# Antibody substitutions against Cas2

The target was the CRISPR-associated endoribonuclease Cas2 from Chlorobaculum tepidum.

Target sequence: MLVLVTYDVNTETPAGRRRLRRIAKTCQNYGQRVQFSVFECNVDPAQWVKLRSKLLNEMDPKLDSLRFYFLGSNWQGRVEHEGAKEPRDLEGTLIL

Starting antibody Fv, numbered sequentially along each chain: VH: QVQLQQSGPRLVRPSQTLSLTCAISGDSINSNLISWSWIRQSPSRGLEWLGRTLYFDRWSNDYAVSVKSRITVNPDTSRNQFTLQLNSVTPEDTALYYCARSNYGSRGPEFAYWGQGTLVTVSS VL: QSALTQPASVSGSPGQSITISCTGTSSDIGRLKLLTWYQQHPDKAPKVLLYYVSRRASGVSSRFSGSKSGNTASLTISGLQAEDQADYHCSSQDSSGKTVFGGGTKLTVL

In silico complex, binder last:
């Protein structure tokens, strides 16, 4: 299934910059960066529980925000990209 | 109202398979991002999560390391229920067994709904 | 040994405040932001009190509050009442998404 993960991390402090790096690295383990703070994560349900746990434990809910969009398994007809940095076909290749 | 109703035997002999059933009402077992777990409780070990089955377009299972080689959790959509199978039981598997429901698609507590519990004794 | 450690028992008198701790003992549990507290009366299934450290479940009295500092979460019960006598369990998820429970704490109201 495809989960779109978006985040906005407060980076005014070194701790915030560290949280941003860890959130991005966690998302990279499960998906492809498609915008600066947007990942398309193709995961099975058990991987989703693990990804969710890691992201929620890393964020600071007073300073940061996360959004999860559950696009399911039939997602390709609901996603359109135009312009530079065209995302890869997530059915074929998820590793970068 | 979501309700979980447990059934199964109270006595199992060592080396046999422990089988329990959890019937669901007020919800569909294949609801997206809903997880169905088995949890057991004993005086010596407290509460112990054993495993779950989770649905989002497909079923996926996750099991505790301590029982991974012996456990299977199976959904049954036609009967709106799920089962625990724990193979090769020993007296250390004697416990009060619960089924429980979690929603991983929304904000909320992990185990908001529990079955009534089934005390299972493993002895010859 | 559990990755979440609780005291085995705590006691208090009616009207007092008491605190039950839950400490993560491994880096896998480290931040405890998904920490959940359950209350369990004899012969009953556990009932959620608090989740995400400090959020009260629906219908739970404001006498129950939660906090954390570092690797230790705390459940505080103010204005202790006889019906608060129960077992209290904490839980969280480890880095692999598996659920871990603490050993439980028996609260006795004197």
């Amino acid at each position: 299934m495809l989960v779109l993960v978006t985040y906005d991390v407060n980076t005014e402090t070194p701790a915030g910059r560290r949280r941003l790096r860890r959130i991005a690295k966690t998302c990279q383990n499960y998906g492809q960066r498609v915008q600066f703070s947007v990942f398309e994560c193709n995961v099975d349900p058990a991987q989703w529980v693990k990804l969710r746990s890691k992201l929620l434990n890393e964020m600071d809910p007073k300073l940061d925000s996360l959004r999860f969009y559950f696009l399911g398994s039939n997602w390709q007809g609901r996603v359109e990209h135009e312009g530079a940095k065209e995302p890869r076909d997530l059915e074929g290749t998820l590793i970068l | 109202q979501v309700q979980l109703q447990q059934s199964g035997p109270r006595l199992v002999r060592p080396s046999q398979t422990l089988s329990l059933t959890c019937a669901i009402s007020g919800d569909s077992i294949n609801s997206n991002l809903i997880s169905w777990s088995w949890i057991r409780q004993s005086p010596s070990r407290g509460l112990e999560w054993l495993g779950r089955t989770l649905y989002f377009d497909r079923w996926s299972n996750d099991y505790a390391v301590s029982v991974k080689s012996r456990i299977t959790v199976n959904p049954d959509t036609s009967r709106n229920q799920f089962t625990l199978q724990l193979n090769s039981v020993t007296p250390e598997d004697t416990a009060l067994y619960y089924c429980a429901r979690s929603n991983y698609g929304s904000r909320g507590p992990e185990f908001a709904y529990w079955g009534q519990g089934t005390l299972v004794t493993v002895s010859s | 040994q559990s990755a979440l450690t609780q005291p085995a028992s705590v006691s208090g008198s009616p009207g007092q405040s008491i605190t039950i701790s839950c400490t993560g003992t491994s880096s896998d549990i480290g931040r405890l932001k998904l920490l959940t507290w359950y209350q369990q009366h004899p012969d009953k299934a556990p009932k959620v009190l608090l989740y995400y450290v400090s959020r009260r479940a629906s219908g739970v009295s404001s006498r129950f509050s939660g906090s954390k500092s570092g690797n230790t979460a705390s459940l505080t019960i103010s204005g202790l009442q006889a019906e608060d006598q129960a077992d209290y369990h904490c839980s969280s998820q480890d880095s692999s998404g598996k659920t871990v429970f603490g050993g439980g704490t028996k609260l006795t109201v004197l």

All structures and effects on binding described here were predicted by a model, and none was measured in a laboratory.

## Round 1: VH arginine 58 to isoleucine; VL lysine 33 to threonine, leucine 34 to tyrosine and serine 95 to glutamate

These four substitutions left predicted binding essentially unchanged, so the start remained the running best. VL Lys33 had hydrogen-bonded to target Asn57 and Met59; threonine instead bonded to the backbone of target Leu56 and rested against Pro61. VL Tyr34 kept leucine's contact with target Leu56 but exchanged Ser53 for Arg52. VH Ile58 sat more closely against target Pro45, while VL Glu95 stayed peripheral.

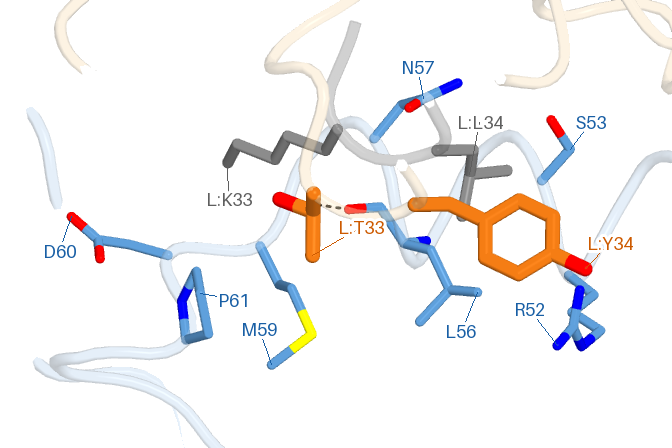
VL lysine 33 to threonine and leucine 34 to tyrosine near target Arg52, Leu56 and Pro61, with old side chains gray, new ones orange and target residues blue. Only one of the repeated predictions is pictured each time, with dashes for its possible hydrogen bonds; the text follows the consensus of the predictions, so the two can differ.

## Round 2: VH leucine 33 to methionine and serine 60 to tryptophan; VL lysine 33 to glutamine and serine 96 to aspartate

This variant ranked about level with the running best and was set aside. VL Asp96 gained a salt bridge to target Lys50, VH Trp60 covered target Pro45, Ala46 and Val49, and VH Met33 still met target Phe70. However, the hydrogen bonds from VH Ser60 and VL Lys33 to the target backbone disappeared, so gains and losses may have cancelled.

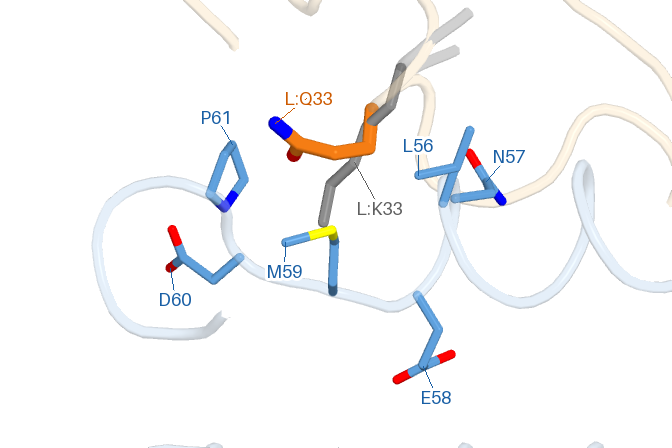
VL lysine 33 to glutamine beside target Asn57, Met59 and Pro61.

## Round 3: VH serine 31 to threonine and tyrosine 104 to proline; VL arginine 31 to asparagine and serine 96 to asparagine

The combination scored below the running best. VH Tyr104 had lain against target Val49 and Arg52, its backbone bonding to Trp48. The smaller proline touched target Trp48 and bonded to Arg52, but lost the earlier packing. VL Asn31 traded a salt bridge with target Glu58 for a bond to the Asn57 backbone. VL Asn96 bonded to target Lys50, and VH position 31 stayed off the interface. Losing the aromatic ring or the salt bridge could explain the decline.

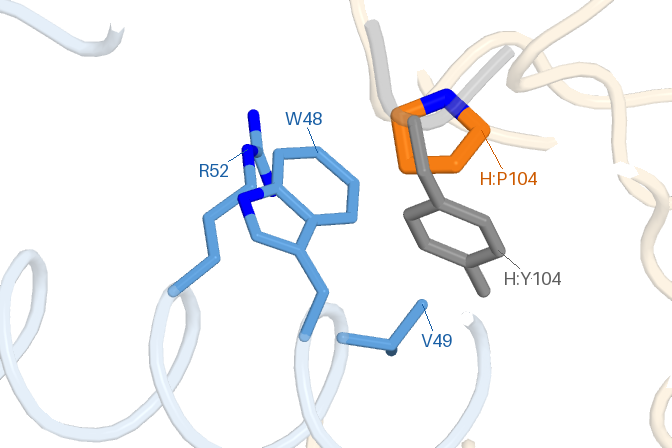
VH tyrosine 104 to proline beside target Trp48, Val49 and Arg52.

## Round 4: VH aspartate 57 to asparagine

Changing VH aspartate 57 to asparagine reduced predicted binding. Aspartate had hydrogen-bonded to both the side chain and backbone of target Ser73; asparagine kept only the side-chain bond and touched target Met1. A carboxylate offers two acceptor oxygens where an amide offers one, which may suit this loop. Yet the backbone bond had also vanished in rounds 1 and 2 without a net penalty, so its loss is probably not the whole explanation.

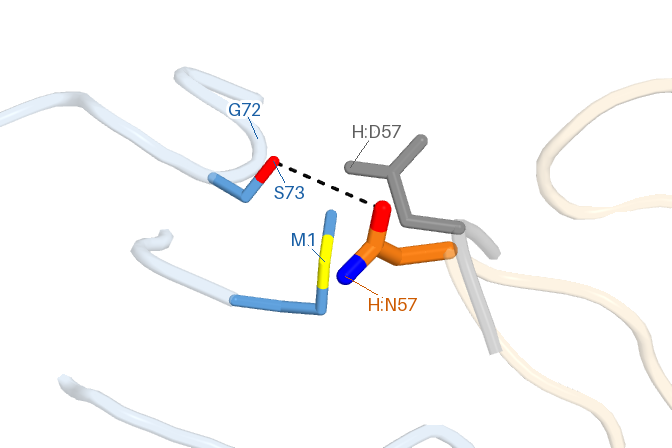
VH aspartate 57 to asparagine near target Met1, Gly72 and Ser73.

## Round 5: VH serine 60 to tyrosine

With VH serine 60 changed to tyrosine, the design ranked far lower. Serine had touched target Pro45 and bonded to the Ala46 backbone, but the new complex could not be modelled reliably. Bulk alone is a doubtful explanation, since the larger tryptophan had been tolerated alongside other substitutions in round 2.

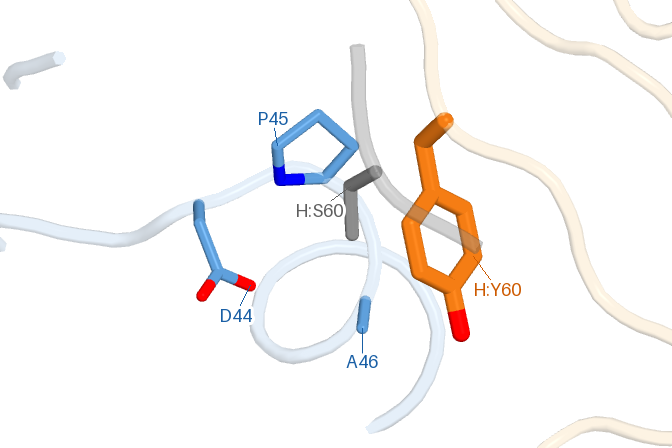
VH serine 60 to tyrosine, with target Asp44, Pro45 and Ala46.

## Round 6: VL lysine 33 to asparagine, glutamine 93 to leucine and serine 96 to asparagine

Predicted binding improved, and this variant became the running best. VL Asn33 preserved lysine's hydrogen bonds to target Asn57 and Met59, added one to the Leu56 backbone and rested against Pro61. A short amide can both donate and accept hydrogen bonds, a plausible match for exposed backbone at the end of a helix. VL Leu93 met target Ser53 as glutamine had, and VL Asn96 still only grazed target Lys50. The contacts pointed toward VL Asn33, although its contribution was not isolated.

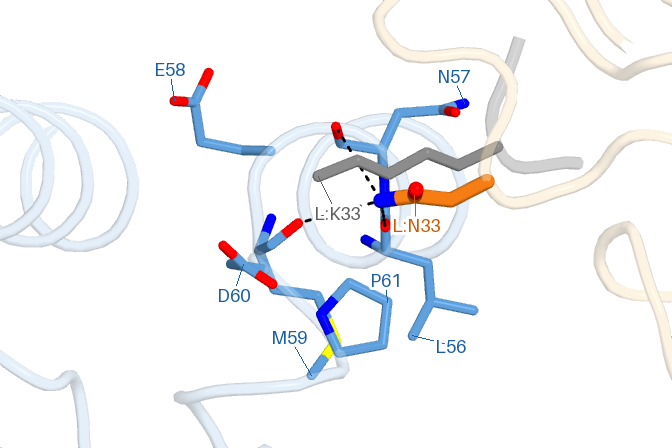
VL lysine 33 to asparagine among target Leu56, Asn57, Met59 and Pro61.

## Round 7: VL arginine 31 to lysine

Changing VL arginine 31 to lysine made little difference to predicted binding, and arginine was retained. Lysine gave up the packing against target Asn57 and a bond to the Glu58 backbone, and approached the similarly charged Arg22. It preserved the salt bridge with target Glu58, suggesting that either positive side chain could serve.

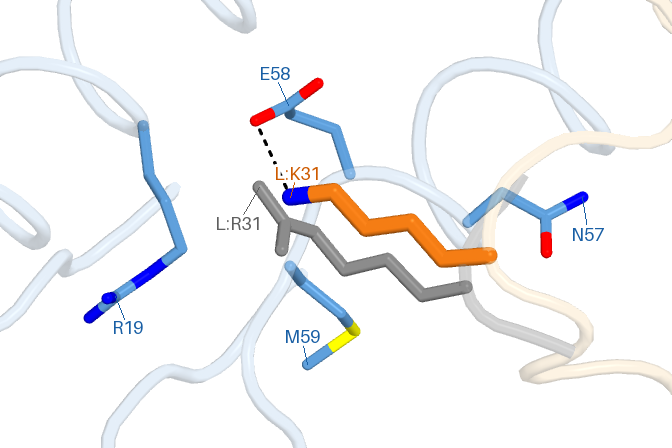
VL arginine 31 to lysine near target Asn57, Glu58 and Met59.

## Round 8: VH leucine 54 to isoleucine

The substitution of VH leucine 54 to isoleucine scored slightly above the running best and was carried forward. Both isomers lay against target Pro45. Nearby, VH Phe56 gained contact with that proline, VH Ser60 lost it, and VH Asp57 lost its bond to the target Ser73 backbone. Branching closer to the main chain may have adjusted the fit, but the contacts gave no clear reason for the gain.

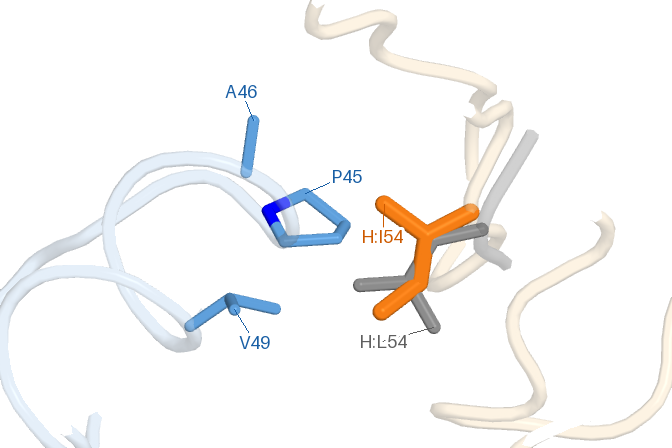
VH leucine 54 to isoleucine beside target Pro45, Ala46 and Val49.

## Round 9: VH arginine 52 to isoleucine; VL arginine 31 to asparagine and leucine 34 to histidine

Together these sharply reduced predicted binding. In the running best, VL Leu34 lay against target Ser53, Leu56 and Asn57, VL Arg31 formed a salt bridge with target Asp60, and VH Arg52 brushed target Val49. The variant had no reliable placement on the target, so its contacts could not show which substitution mattered.

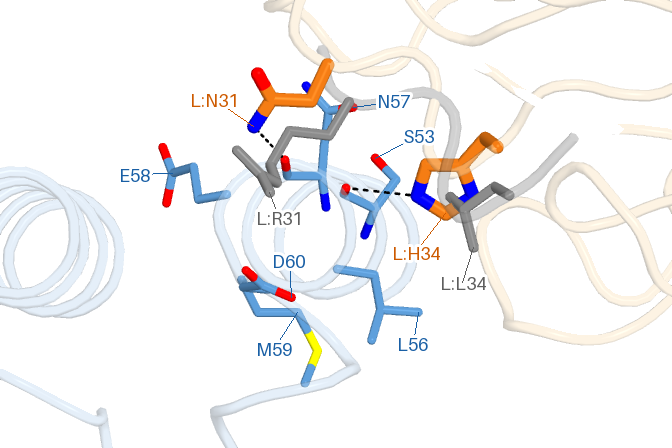
VL leucine 34 to histidine and arginine 31 to asparagine, with target Ser53, Leu56, Asn57 and Asp60.

## Round 10: VH arginine 52 to isoleucine; VL isoleucine 29 to glutamine, asparagine 33 to leucine and serine 95 to tryptophan

This set scored far below the running best. VL Leu33 touched target Leu56, Met59 and Pro61 but made none of asparagine's hydrogen bonds, and VL Leu34 lost target Ser53 and Asn57. VL Trp95 met target Lys54 as serine had, while VH Ile52 and VL Gln29 lost their predecessors' faint contacts. Covering polar backbone with hydrocarbon may have been costly. However, VH Ile52 also appeared in round 9, so an indirect effect from that position remained possible.

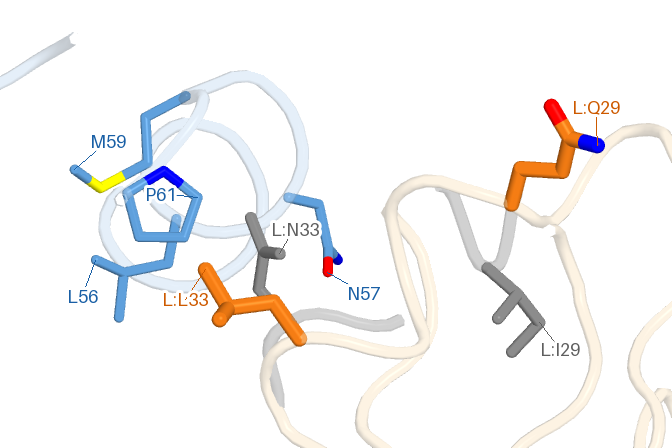
VL asparagine 33 to leucine and isoleucine 29 to glutamine, with target Leu56, Asn57, Met59 and Pro61.

## Round 11: VL leucine 93 to threonine

Predicted binding was about the same after changing VL leucine 93 to threonine, so leucine stayed. Both touched target Ser53 and bonded through their own backbone to Asn57. Threonine added a backbone bond to target Ser53, and VH Arg58 gained a salt bridge with target Asp44. Such polar contacts can bring little net benefit because they replace interactions with water.

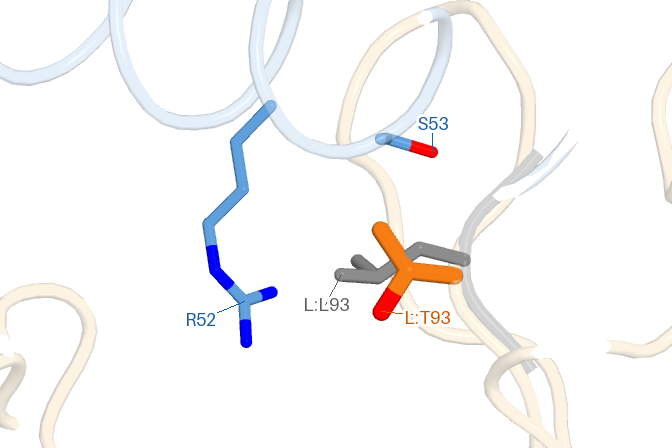
VL leucine 93 to threonine beside target Arg52 and Ser53.

## Round 12: VH aspartate 57 to leucine and glycine 105 to phenylalanine; VL aspartate 94 to phenylalanine

These hydrophobic substitutions ranked far lower than the running best. VH Leu57 touched target Ser73 without aspartate's hydrogen bond, and VH Ser60 lost its bond to target Ala46. VH Phe105 packed against target Phe70, which glycine had scarcely reached, while VL Phe94 kept the backbone bond to target Ser53. Given round 4, removing VH Asp57 probably contributed, though losing glycine's flexibility may also have mattered.

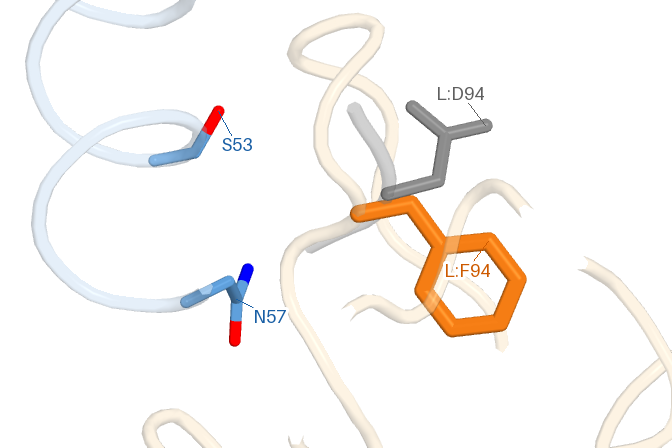
VL aspartate 94 to phenylalanine near target Ser53 and Asn57.

## Round 13: VH arginine 58 to glutamate and serine 60 to alanine; VL leucine 32 to glutamine and leucine 93 to glutamine

The variant ranked slightly higher, and all four substitutions entered the running best. VH Ala60 exchanged serine's hydrogen bond for packing against target Pro45 and Ala46, a nonpolar patch that plausibly suits a methyl group. VH Glu58 met target Pro45 more closely than arginine had, and VH Asp57 regained its bond to the target Ser73 backbone. VL Gln32 remained marginal, and restoring VL Gln93 loosened contact with target Ser53 and Asn57. The VH changes may have outweighed that loss, but neither was tested alone.

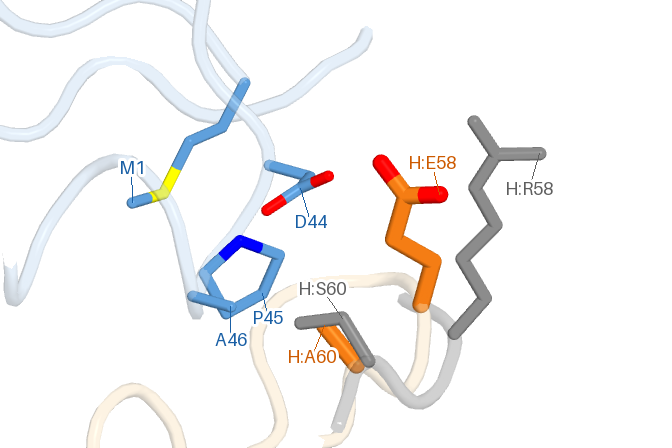
VH serine 60 to alanine and arginine 58 to glutamate near target Asp44, Pro45 and Ala46.

## Round 14: VL glutamine 93 to histidine

Changing VL glutamine 93 to histidine slightly improved predicted binding, and the substitution was kept. Glutamine had only skimmed the target helix, whereas histidine both packed against target Ser53 and hydrogen-bonded to it. A flat, polar ring can do both jobs, which may explain the gain. VH Ser106 also gained a backbone bond to target Arg52, while VL Asp94 lost its bond to target Ser53.

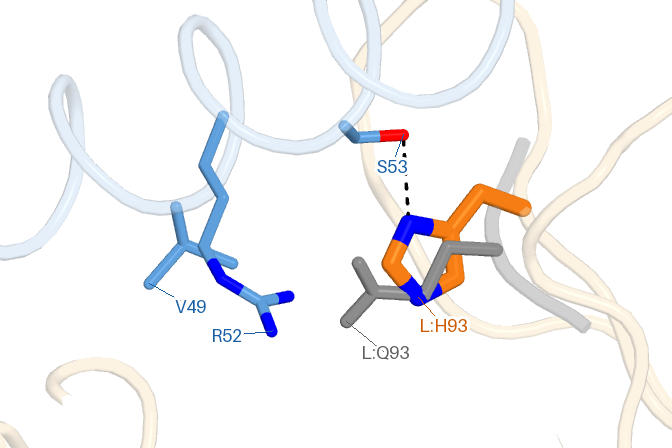
VL glutamine 93 to histidine beside target Val49, Arg52 and Ser53.

## What Cas2 wants from a binder

The round 14 design was the best overall, ranking far above the start with a confidently predicted interface. It carried the new residues VH Ile54, Glu58 and Ala60, and VL Gln32, Asn33, His93 and Asn96.

Final sequences: VH: QVQLQQSGPRLVRPSQTLSLTCAISGDSINSNLISWSWIRQSPSRGLEWLGRTIYFDEWANDYAVSVKSRITVNPDTSRNQFTLQLNSVTPEDTALYYCARSNYGSRGPEFAYWGQGTLVTVSS VL: QSALTQPASVSGSPGQSITISCTGTSSDIGRQNLLTWYQQHPDKAPKVLLYYVSRRASGVSSRFSGSKSGNTASLTISGLQAEDQADYHCSSHDSNGKTVFGGGTKLTVL

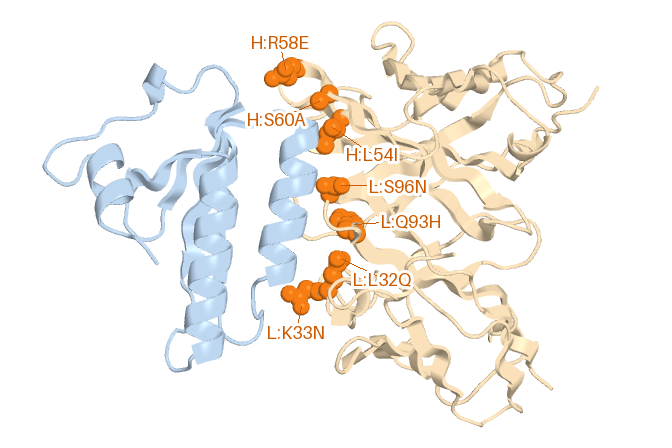
The whole final complex, with the target pale blue, the binder pale orange and side chains that differ from the start as orange spheres.

On VH, the predictions favored nonpolar packing: Leu33 and Phe56 against target Met1 and Phe70, Ile54 and Ala60 against target Pro45 and Ala46, and Tyr104 against target Val49 and Arg52. Beside this surface, they preferred a carboxylate, VH Asp57, at target Ser73.

On VL, they favored Asn33 bonding to the target backbone at Leu56 and Met59, hydrophobic Leu34 against the helix, and, by a small margin, His93 at target Ser53. Either arginine or lysine served at VL position 31. Single substitutions supported the preferences for VH Ile54, VH Asp57 and VL His93; the other preferences rested on contacts or combined changes.

The predictions disfavored VH Asn57 and VH Tyr60 individually. Less directly, they argued against VH Ile52, VH Pro104, VL Asn31 and VL Leu33, each seen only in combinations that ranked lower, and against assuming that added hydrophobic bulk would improve predicted binding.